# Mutating a nanobody against a Bacteroidota Tyr recombinase domain

A loop glycine, which has no side chain and offers a partner only its backbone, marks this site on a Tyr recombinase domain-containing protein from Bacteroidota. Beside it lies an acidic helical surface.

Target sequence: MTLYTKNGQRKYLNQIERLSFLAEAKNQPIEVKLFCELLFYTGARIAEIHNLTFQNVDLGNGTVIIESLKKRRRGVYREIPIPDFLLEDIDFFAQKMQLKPRQPLWSFSLRTASRIIKKVMTLAQIHGIRCSAKSLRHGFAVHAVTIAPLTMVKKWLGHSKLETTEIYLNIVGEEEREIMRRVW

Starting nanobody (VHH): EVQLLESGGGEVQPGGSLRLSCAASGFTISDYRMSWYRQAPGKQREWVSIIFPSGNTRYAESVKGRFTISRDNAKNTLYLQMSSLRAEDTAVYYCARRHDNFFLSPREERFYWGQGTLVTVKP

Structure prediction before any mutation:
């Protein structure tokens, strides 16, 4: 996996693009807003967020329990903390919709979720190859490796090998300089 | 420094009531999701109740209708009013606030904990 196309274009959202996406998400109807915020704050794959049921929201720990969706493996989970405001908003939404524990959080199909993400990204002025949920996950990972231990980022992304997560240490320019400023 | 100090535990007969208190210092409790947990001997610590900054509350199914979480923001104190107590409610009760550092592990280290207060419901 690479973070750049053959033509040198970024496959990941930078922080400006990530924050523009988040700002646009907050303007959306509640169900779309929550879906986008979960993608933003967890770095999870769109299918993993779409797969969530109400019982995967752990009010006590303040986390979401995500099934890692990989080839040939099912029943592998990871637990990702989310902000308290998002936890409360999801809980309120689920209560208002009278969701049962095993009931899916979302009314739309995965295909519709993909279209929604592209729409929200277009409204946030994100175009081209970065206009997909994958670029949001890459952007989360690039940001997270600047502030968290690599082993924690590995856990949150659901990577089985640390080497997979290490690709995000191949960041360019401004992100690396920001890290070095903290060393200084 | 964040500190939590529980009090109000004791012995009670089945069907009785107790009110637990948790005095907080080093932060404003109304800014955080505050929780009660309990741990029976030989068992893992389990979630009991939460109160959100908004004032909304939630309860574990085992205590719903019998326990009430509340706070007094002027006293910076969290409460748990327990009624209709049963033998299975016997445990050390803890109040908790989540750490600001999201990468802490294991799960118990993701919270600031008090030292606990023992509630014993006699058989």
């Amino acid at each position: 996996m690479t973070l750049y196309t053959k033509n040198g274009q970024r496959k990941y959202l930078n922080q400006i693009e990530r924050l523009s996406f988040l700002a646009e998400a907050k303007n959306q109807p509640i169900e779309v807003k929550l879906f986008c915020e979960l993608l933003f704050y967890t770095g999870a794959r769109i299918a993993e967020i779409h797969n969530l049921t109400f019982q995967n929201v752990d009010l006590g720990n303040g986390t979401v329990i995500i099934e890692s969706l990989k080839k040939r493996r099912r029943g592998v989970y990871r637990e990702i903390p989310i902000p308290d405001f998002l936890l409360e908003d999801i809980d309120f939404f689920a209560q208002k919709m009278q969701l049962k524990p095993r009931q899916p959080l979302w009314s739309f199909s995965l295909r519709t979720a993909s279209r929604i993400i592209k729409k929200v990204m277009t409204l946030a002025q994100i175009h081209g190859i970065r206009c997909s949920a994958k670029s949001l996950r890459h952007g989360f990972a690039v940001h997270a490796v600047t502030i968290a231990p690599l082993t924690m980022v590995k856990k949150w992304l659901g990577h089985s090998k640390l080497e997979t997560t290490e690709i995000y240490l191949n960041i360019v320019g401004e992100e690396e300089r920001e890290i070095m400023r903290r060393v200084w | 420094e964040v500190q939590l100090l529980e009090s109000g535990g004791g012995e009670v007969q089945p069907g009785g009531s107790l009110r637990l208190s948790c005095a907080a210092s080093g932060f404003t409790i109304s800014d955080y999701r505050m929780s009660w947990y309990r741990q029976a001997p030989g068992k893992q610590r389990e979630w009991v109740s939460i109160i959100f900054p908004s004032g909304n509350t939630r309860y574990a199914e085992s205590v719903k209708g019998r326990f009430t979480i509340s706070r007094d923001n002027a006293k910076n104190t969290l409460y748990l009013q327990m009624s209709s107590l049963r033998a299975e409610d016997t445990a050390v009760y803890y109040c908790a606030r989540r750490h600001d550092n999201f990468f802490l592990s294991p799960r118990e280290e993701r919270f600031y904990w008090g030292q606990g207060t023992l509630v014993t419901v006699k058989p």

All structures and binding outcomes are computational predictions, and none has been measured. Residues are numbered sequentially along each chain, without an antibody scheme, and all mutations are in the binder.

Initially, binder Arg33 and Tyr37 hydrogen-bond to that glycine, target Gly60. Binder Arg33 and Arg98 pair with target Asp84, CDR2 meets target Leu87, Glu88 and Asp91, and CDR3 reaches a hydrophobic patch around target Met152. The best design so far serves as the baseline for each mutant.

## Mutant 1

Computationally, the binder carrying p.Ser54Val + p.Arg58Tyr + p.Phe103Leu + p.Arg107Ser binds far less favorably than the baseline. No reliable pose emerges. Valine cannot keep Ser54's hydrogen bond to target Glu88, nor tyrosine Arg58's salt bridge to target Asp91, so lost polar contacts may contribute.

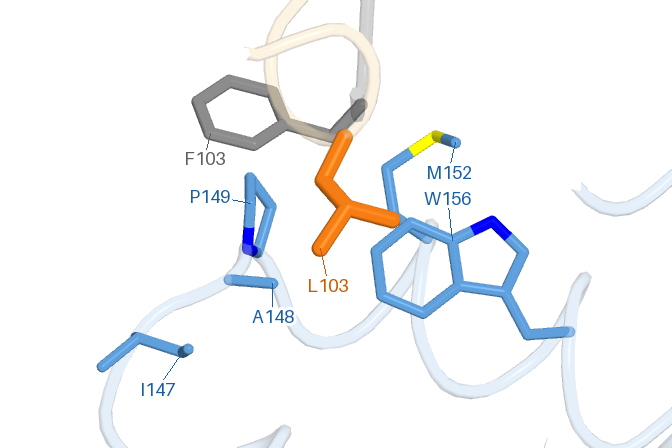
p.Phe103Leu laid onto the earlier pose, with the old side chain gray, the new one orange, and target residues including Pro149, Met152 and Trp156 blue. In every panel, a dashed line is a polar contact in that particular model; the discussion ignores those that don't recur across predictions.

## Mutant 2

The p.Ser35Asn + p.Asn56Ser variant is predicted to bind more tightly and becomes the baseline. In CDR1, Asn35 hydrogen-bonds to the target Gly60 backbone, where the shorter serine makes no steady contact. In CDR2, Ser56 preserves the bond to target Glu88. The amide's reach plausibly helps, although neither mutation is tested alone.

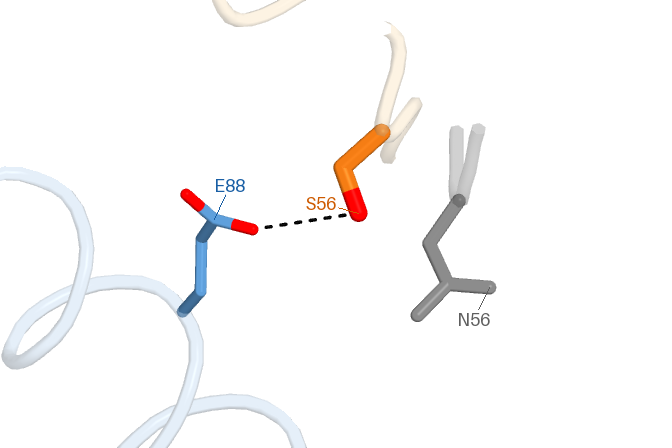
p.Asn56Ser beside target Glu88.

## Mutant 3

With p.Ile50Asn + p.Phe52Lys + p.Phe102Ile + p.Phe111Gln engineered in, the binder is expected to be a much looser partner. Lys52 trades aromatic packing against target Asp84, Leu87 and Glu88 for a salt bridge to Asp84. The other new residues all form hydrogen bonds, but the pose shifts, and binder Arg33 and Ser54 lose their acidic partners. The new polar contacts apparently fail to repay these losses.

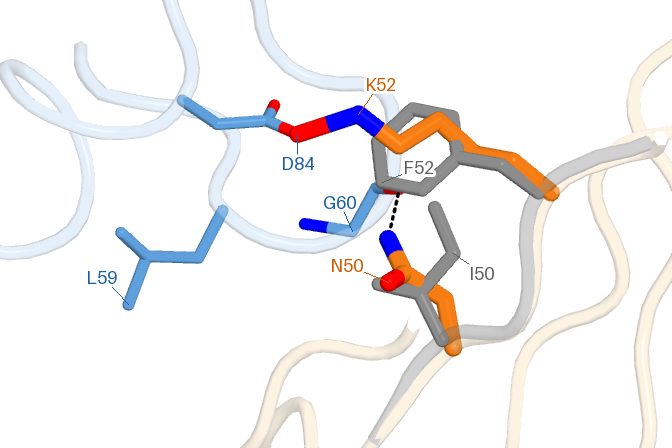
p.Phe52Lys + p.Ile50Asn near target Leu59, Gly60 and Asp84, with the old binder laid onto the new pose.

## Mutant 4

The pair p.Phe102Gln + p.Phe111Gln seems to diminish predicted affinity sharply. In CDR3, position 102 largely withdraws from target Met152, while position 111 exchanges packing on target Gly60 and Asn61 for hydrogen bonds to both. In this background, losing both rings may cost more than those bonds return.

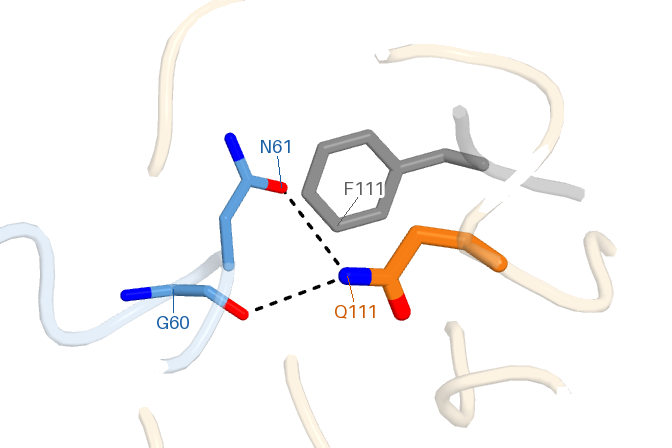
p.Phe111Gln beside target Gly60 and Asn61.

## Mutant 5

Computationally, p.Arg33Ser + p.Phe52Tyr + p.Ser54Ala + p.Phe102Pro compares very unfavorably with the baseline. The binder cannot be placed with confidence. It lacks both the Arg33 charge that pairs with target Asp84 and the Ser54 hydroxyl that bonds to target Glu88, which may loosen its hold on the acidic surface.

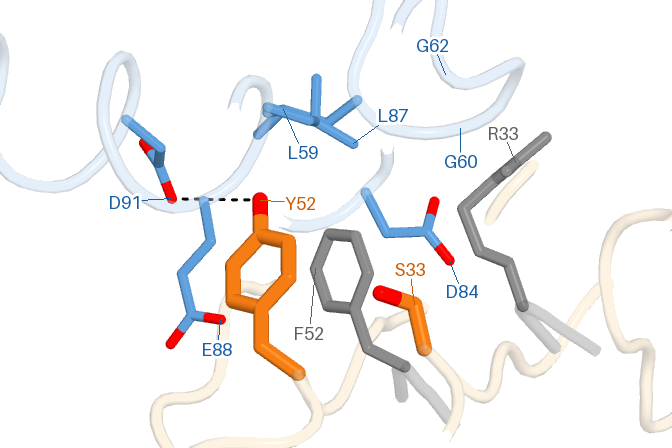
p.Phe52Tyr + p.Arg33Ser with target Asp84, Leu87 and Glu88.

## Mutant 6

The p.Arg33Lys + p.Pro53Ala + p.Asn101Leu + p.Phe102Tyr variant is predicted to bind far less tightly. Lys33 keeps the salt bridge to target Asp84 but loses arginine's bond to the target Asn61 backbone. The ring at 102 moves from target Met152 to Pro81, while Ala53 and Leu101 make no steady contact. These modest changes do not readily explain so large a drop.

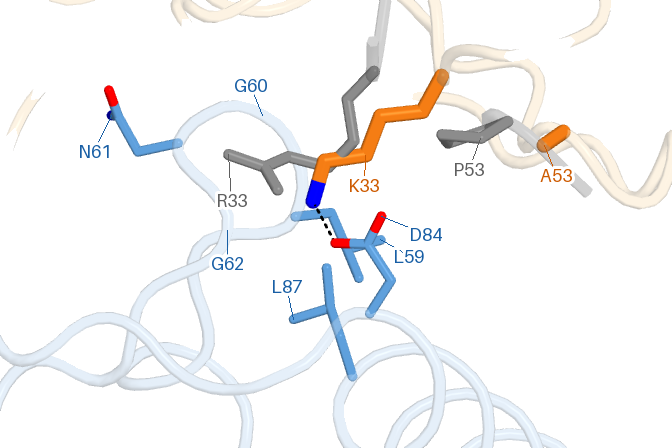
p.Arg33Lys + p.Pro53Ala with target Asn61 and Asp84.

## Mutant 7

Introducing p.Asn35Ser + p.Arg58Gly + p.Phe102Tyr + p.Phe111Asn is expected to give the target a much looser partner. Target Gly60 loses both its hydrogen bond from binder position 35 and its packing against 111, though it gains contact with binder Trp47. Gly58 also gives up the salt bridge to target Asp91. A weaker grip on the loop is one plausible cause.

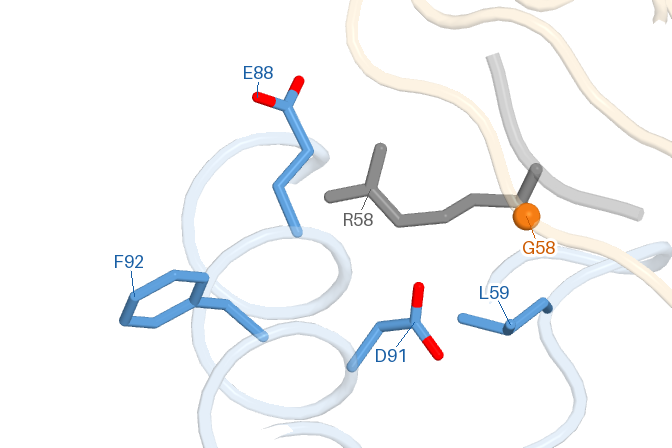
p.Arg58Gly with target Leu59, Glu88 and Asp91.

## Mutant 8

Together, p.Leu104Thr + p.Phe111Gln appear to reduce modelled affinity greatly. No dependable pose is available. In the baseline, Leu104 only grazes target Lys155, whereas Phe111 rests on target Gly60 and Asn61, but the two effects cannot be separated.

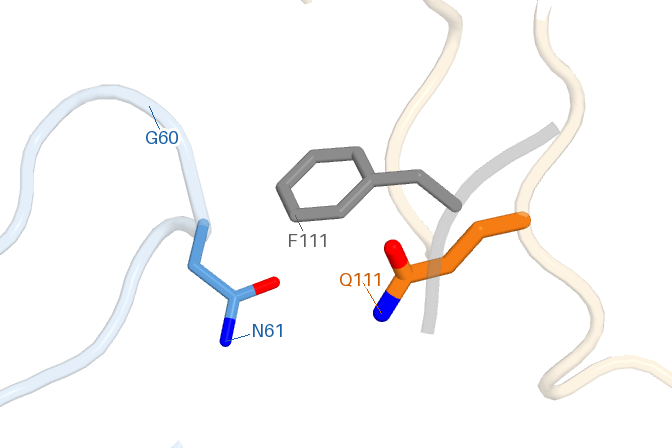
p.Phe111Gln with target Gly60 and Asn61.

## Mutant 9

Computed binding for p.Phe52Tyr + p.Ser56His + p.Phe103Pro + p.Arg110Glu falls far below the baseline. The pose is uncertain, but charge offers a possible reason: binder Arg110 pairs with target Glu79, which a glutamate would tend to repel. The CDR2 mutations may also disturb contacts with target Glu88.

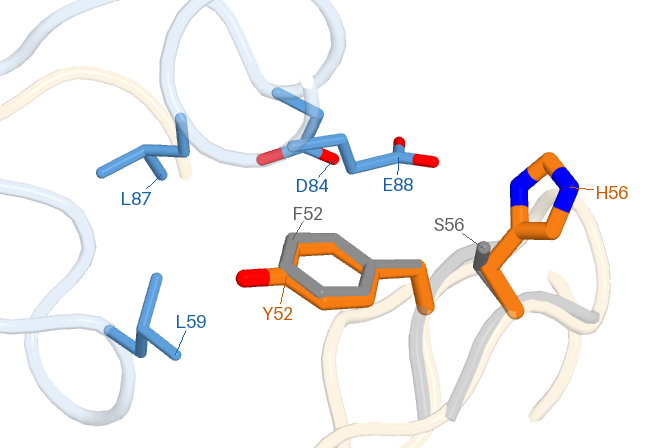
p.Phe52Tyr + p.Ser56His laid onto the earlier pose, near target Leu87 and Glu88.

## Mutant 10

The p.Arg33Ile + p.Ile50Met + p.Phe52Ile + p.Phe102Tyr variant is predicted to hold the target far less tightly. Its contacts cannot be assigned reliably. Ile33 has no charge to offer target Asp84, and branched Ile52 may fit target Leu87 and Glu88 less well than a flat ring.

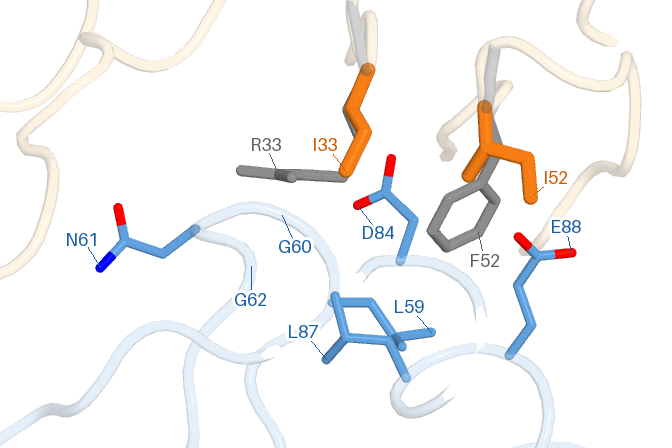
p.Arg33Ile + p.Phe52Ile laid onto the earlier pose, near target Asp84, Leu87 and Glu88.

## Mutant 11

If p.Asn35Leu + p.Phe103Met is introduced, the target is expected to find the binder a looser partner. Leu35 touches target Gly60 but cannot hydrogen-bond through its side chain, and position 103 moves from target Pro149 to Trp156. Leucine and asparagine are similar in size, so polarity at 35 may matter, though Met103 could contribute.

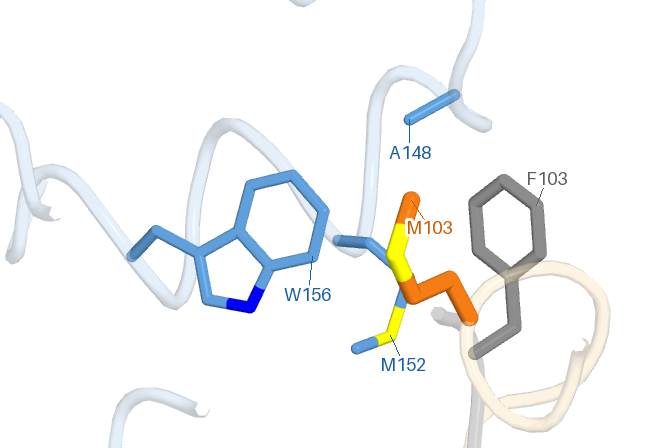
p.Phe103Met near target Ala148, Met152 and Trp156, with the old binder laid onto the new pose.

## Mutant 12

The set p.Arg58Gly + p.Phe102Gln + p.Phe103Pro + p.Ser105Leu seems to enhance predicted affinity and is carried forward. Gly58 forfeits the salt bridge to target Asp91, positions 102 and 103 lose their packing on target Met152 and Pro149, and Leu105 makes no steady contact. Elsewhere, binder Ser56 settles against target Glu88, and framework Glu61 pairs with target Lys100. These indirect gains may outweigh the losses, but no single mutation can be credited.

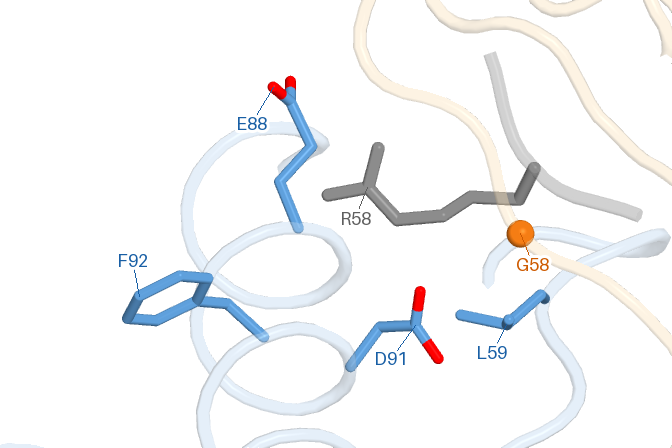
p.Arg58Gly with target Leu59, Glu88 and Asp91.

## Mutant 13

Computationally, the binder carrying p.Arg33Ala + p.Leu104Thr binds far less favorably than the new baseline. Ala33 still touches target Asp84 but loses the salt bridge, along with the bond to the target Asn61 backbone. Thr104 gains packing on target Ala148 and Met152, yet the pose shifts and the bridge to target Lys100 breaks. The lost charge pairs may account for the decline here.

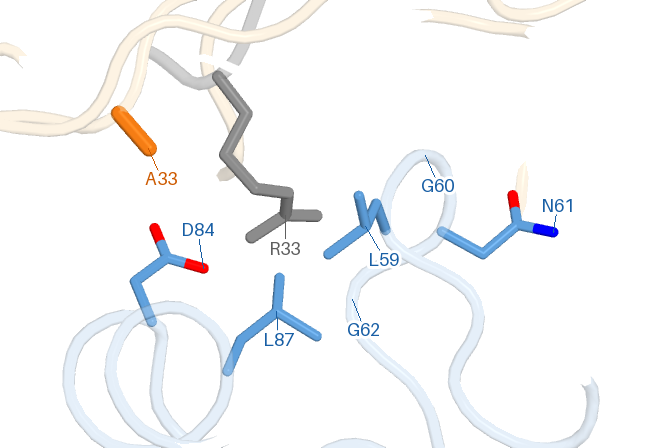
p.Arg33Ala with target Asn61 and Asp84.

## Mutant 14

The p.Arg33Ala + p.Asp100Pro + p.Leu104Thr + p.Phe111Gln variant is predicted to bind more tightly and becomes the baseline. Ala33 again gives up its salt bridge, but Gln111 replaces ring packing with hydrogen bonds to target Asn61 and the Gly60 backbone. Binder Asn35 and Trp47 also gain contacts with that glycine.

Only Pro100 and Gln111 distinguish this design from mutant 13, so together they reverse the outcome. Gln111 also appears in unfavorable mutants, suggesting that it needs the right surroundings. Pro100 makes no steady target contact and may help by constraining CDR3.

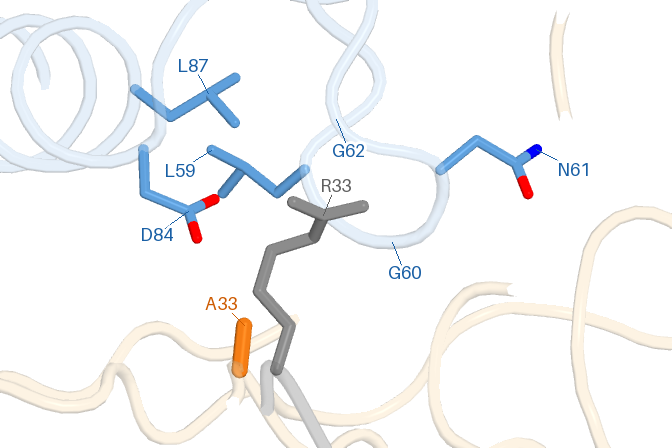
p.Arg33Ala with target Gly60, Asn61 and Asp84.

## Mutant 15

Adding p.Ala33His + p.Thr57His + p.Arg98His + p.Gln111Lys is expected to make the binder a much looser partner. No convincing pose results. In the baseline, Arg98 bonds to the backbone of target Leu59, Gly60 and Asn61 while pairing with target Asp84. Shorter, mostly neutral histidine probably cannot do both, and Lys111 may disrupt the neighboring loop bonds.

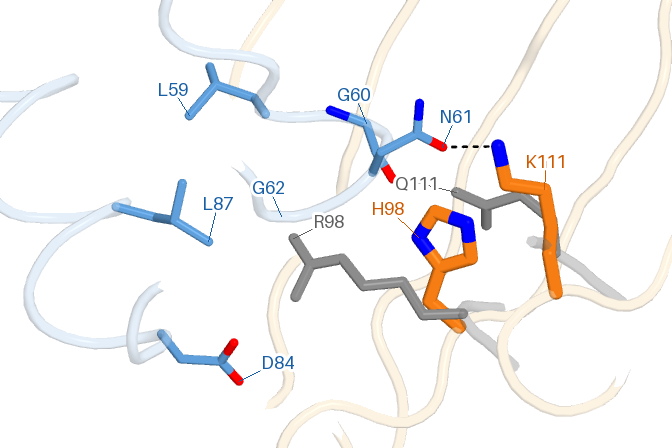
p.Arg98His + p.Gln111Lys with target Leu59, Gly60, Asn61 and Asp84.

## Mutant 16

The combination p.Ile50Leu + p.Thr57Ser + p.Gln102Met + p.Arg107Ile seems to diminish computed affinity. Met102 loses glutamine's bond to the target Asn61 backbone, and Ile107 replaces salt bridges to target Asp58 and Glu79 with simple packing on Glu79. Closer contact between Leu50 and target Leu59 apparently does not compensate.

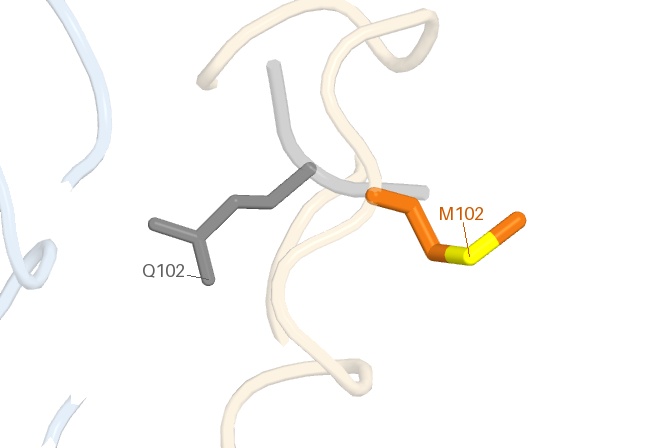
p.Gln102Met with the old binder laid onto the new pose and no target residue near enough to draw.

## Mutant 17

Computationally, p.Ile50Leu + p.Ser54Arg + p.Gly58Asp + p.Arg98Lys compares very unfavorably with the baseline. Lys98 retains the bridge to target Asp84 but loses arginine's bonds to the loop backbone, suggesting that charge alone is insufficient there. Binder Asp58 also brings a like charge near target Asp91. Arg54 trades serine's hydrogen bond for bridges to target Glu88 and Asp89 without rescuing the design.

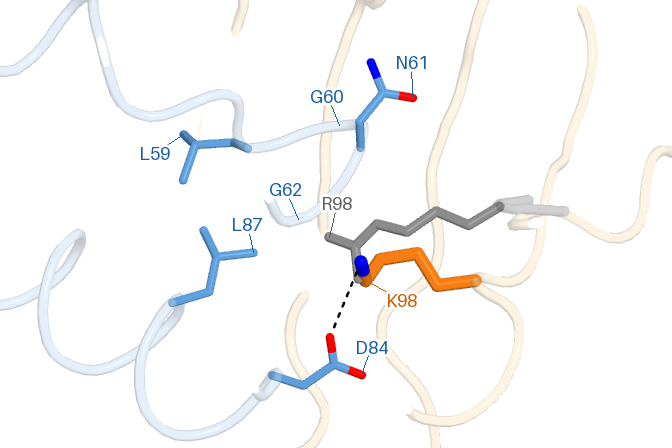
p.Arg98Lys with target Leu59, Gly60, Asn61 and Asp84.

## What the target wants from a binder

The best design is mutant 14, which retains the mutations of mutants 2 and 12 and is predicted to bind far better than the starting nanobody.

Final sequence: EVQLLESGGGEVQPGGSLRLSCAASGFTISDYAMNWYRQAPGKQREWVSIIFPSGSTGYAESVKGRFTISRDNAKNTLYLQMSSLRAEDTAVYYCARRHPNQPTLPREERQYWGQGTLVTVKP

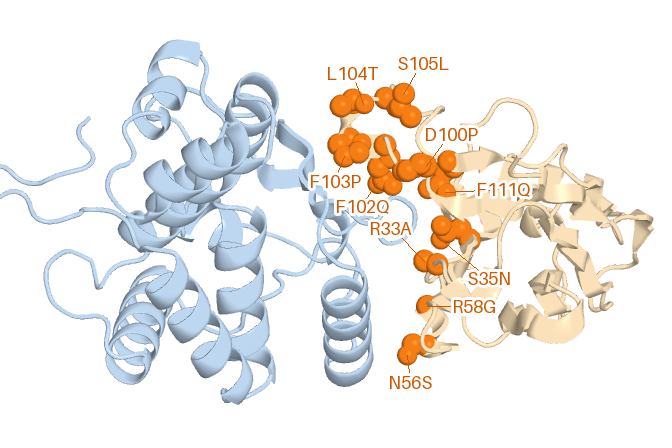
The final complex, with the target pale blue, the binder pale orange and side chains that differ from the start as orange spheres.

The predictions favor hydrogen-bond donors around the target's Gly60 loop. In the confidently modelled final interface, binder Arg98 links that backbone to target Asp84, supported by the amides of Asn35, Gln102 and Gln111 and by packing from Trp47. On the helical surface, the favored binder residues are Phe52 against target Leu87 and Glu88, and small, polar Ser54 and Ser56 beside Glu88. Complementary charges complete the interface: binder Arg107 meets target Asp58 and Glu79, binder Arg110 shares Glu79, and binder Glu61 meets target Lys100.

Although mutations always come in groups, the predictions argue against replacing binder Arg98, Phe52 or Ser54, removing the amide at 35 or the positive charges at 107 and 110, and placing an acid near target Asp91. The binder's original arginines at 33 and 58 and its phenylalanines at 102, 103 and 111 appear dispensable, but only in suitable combinations.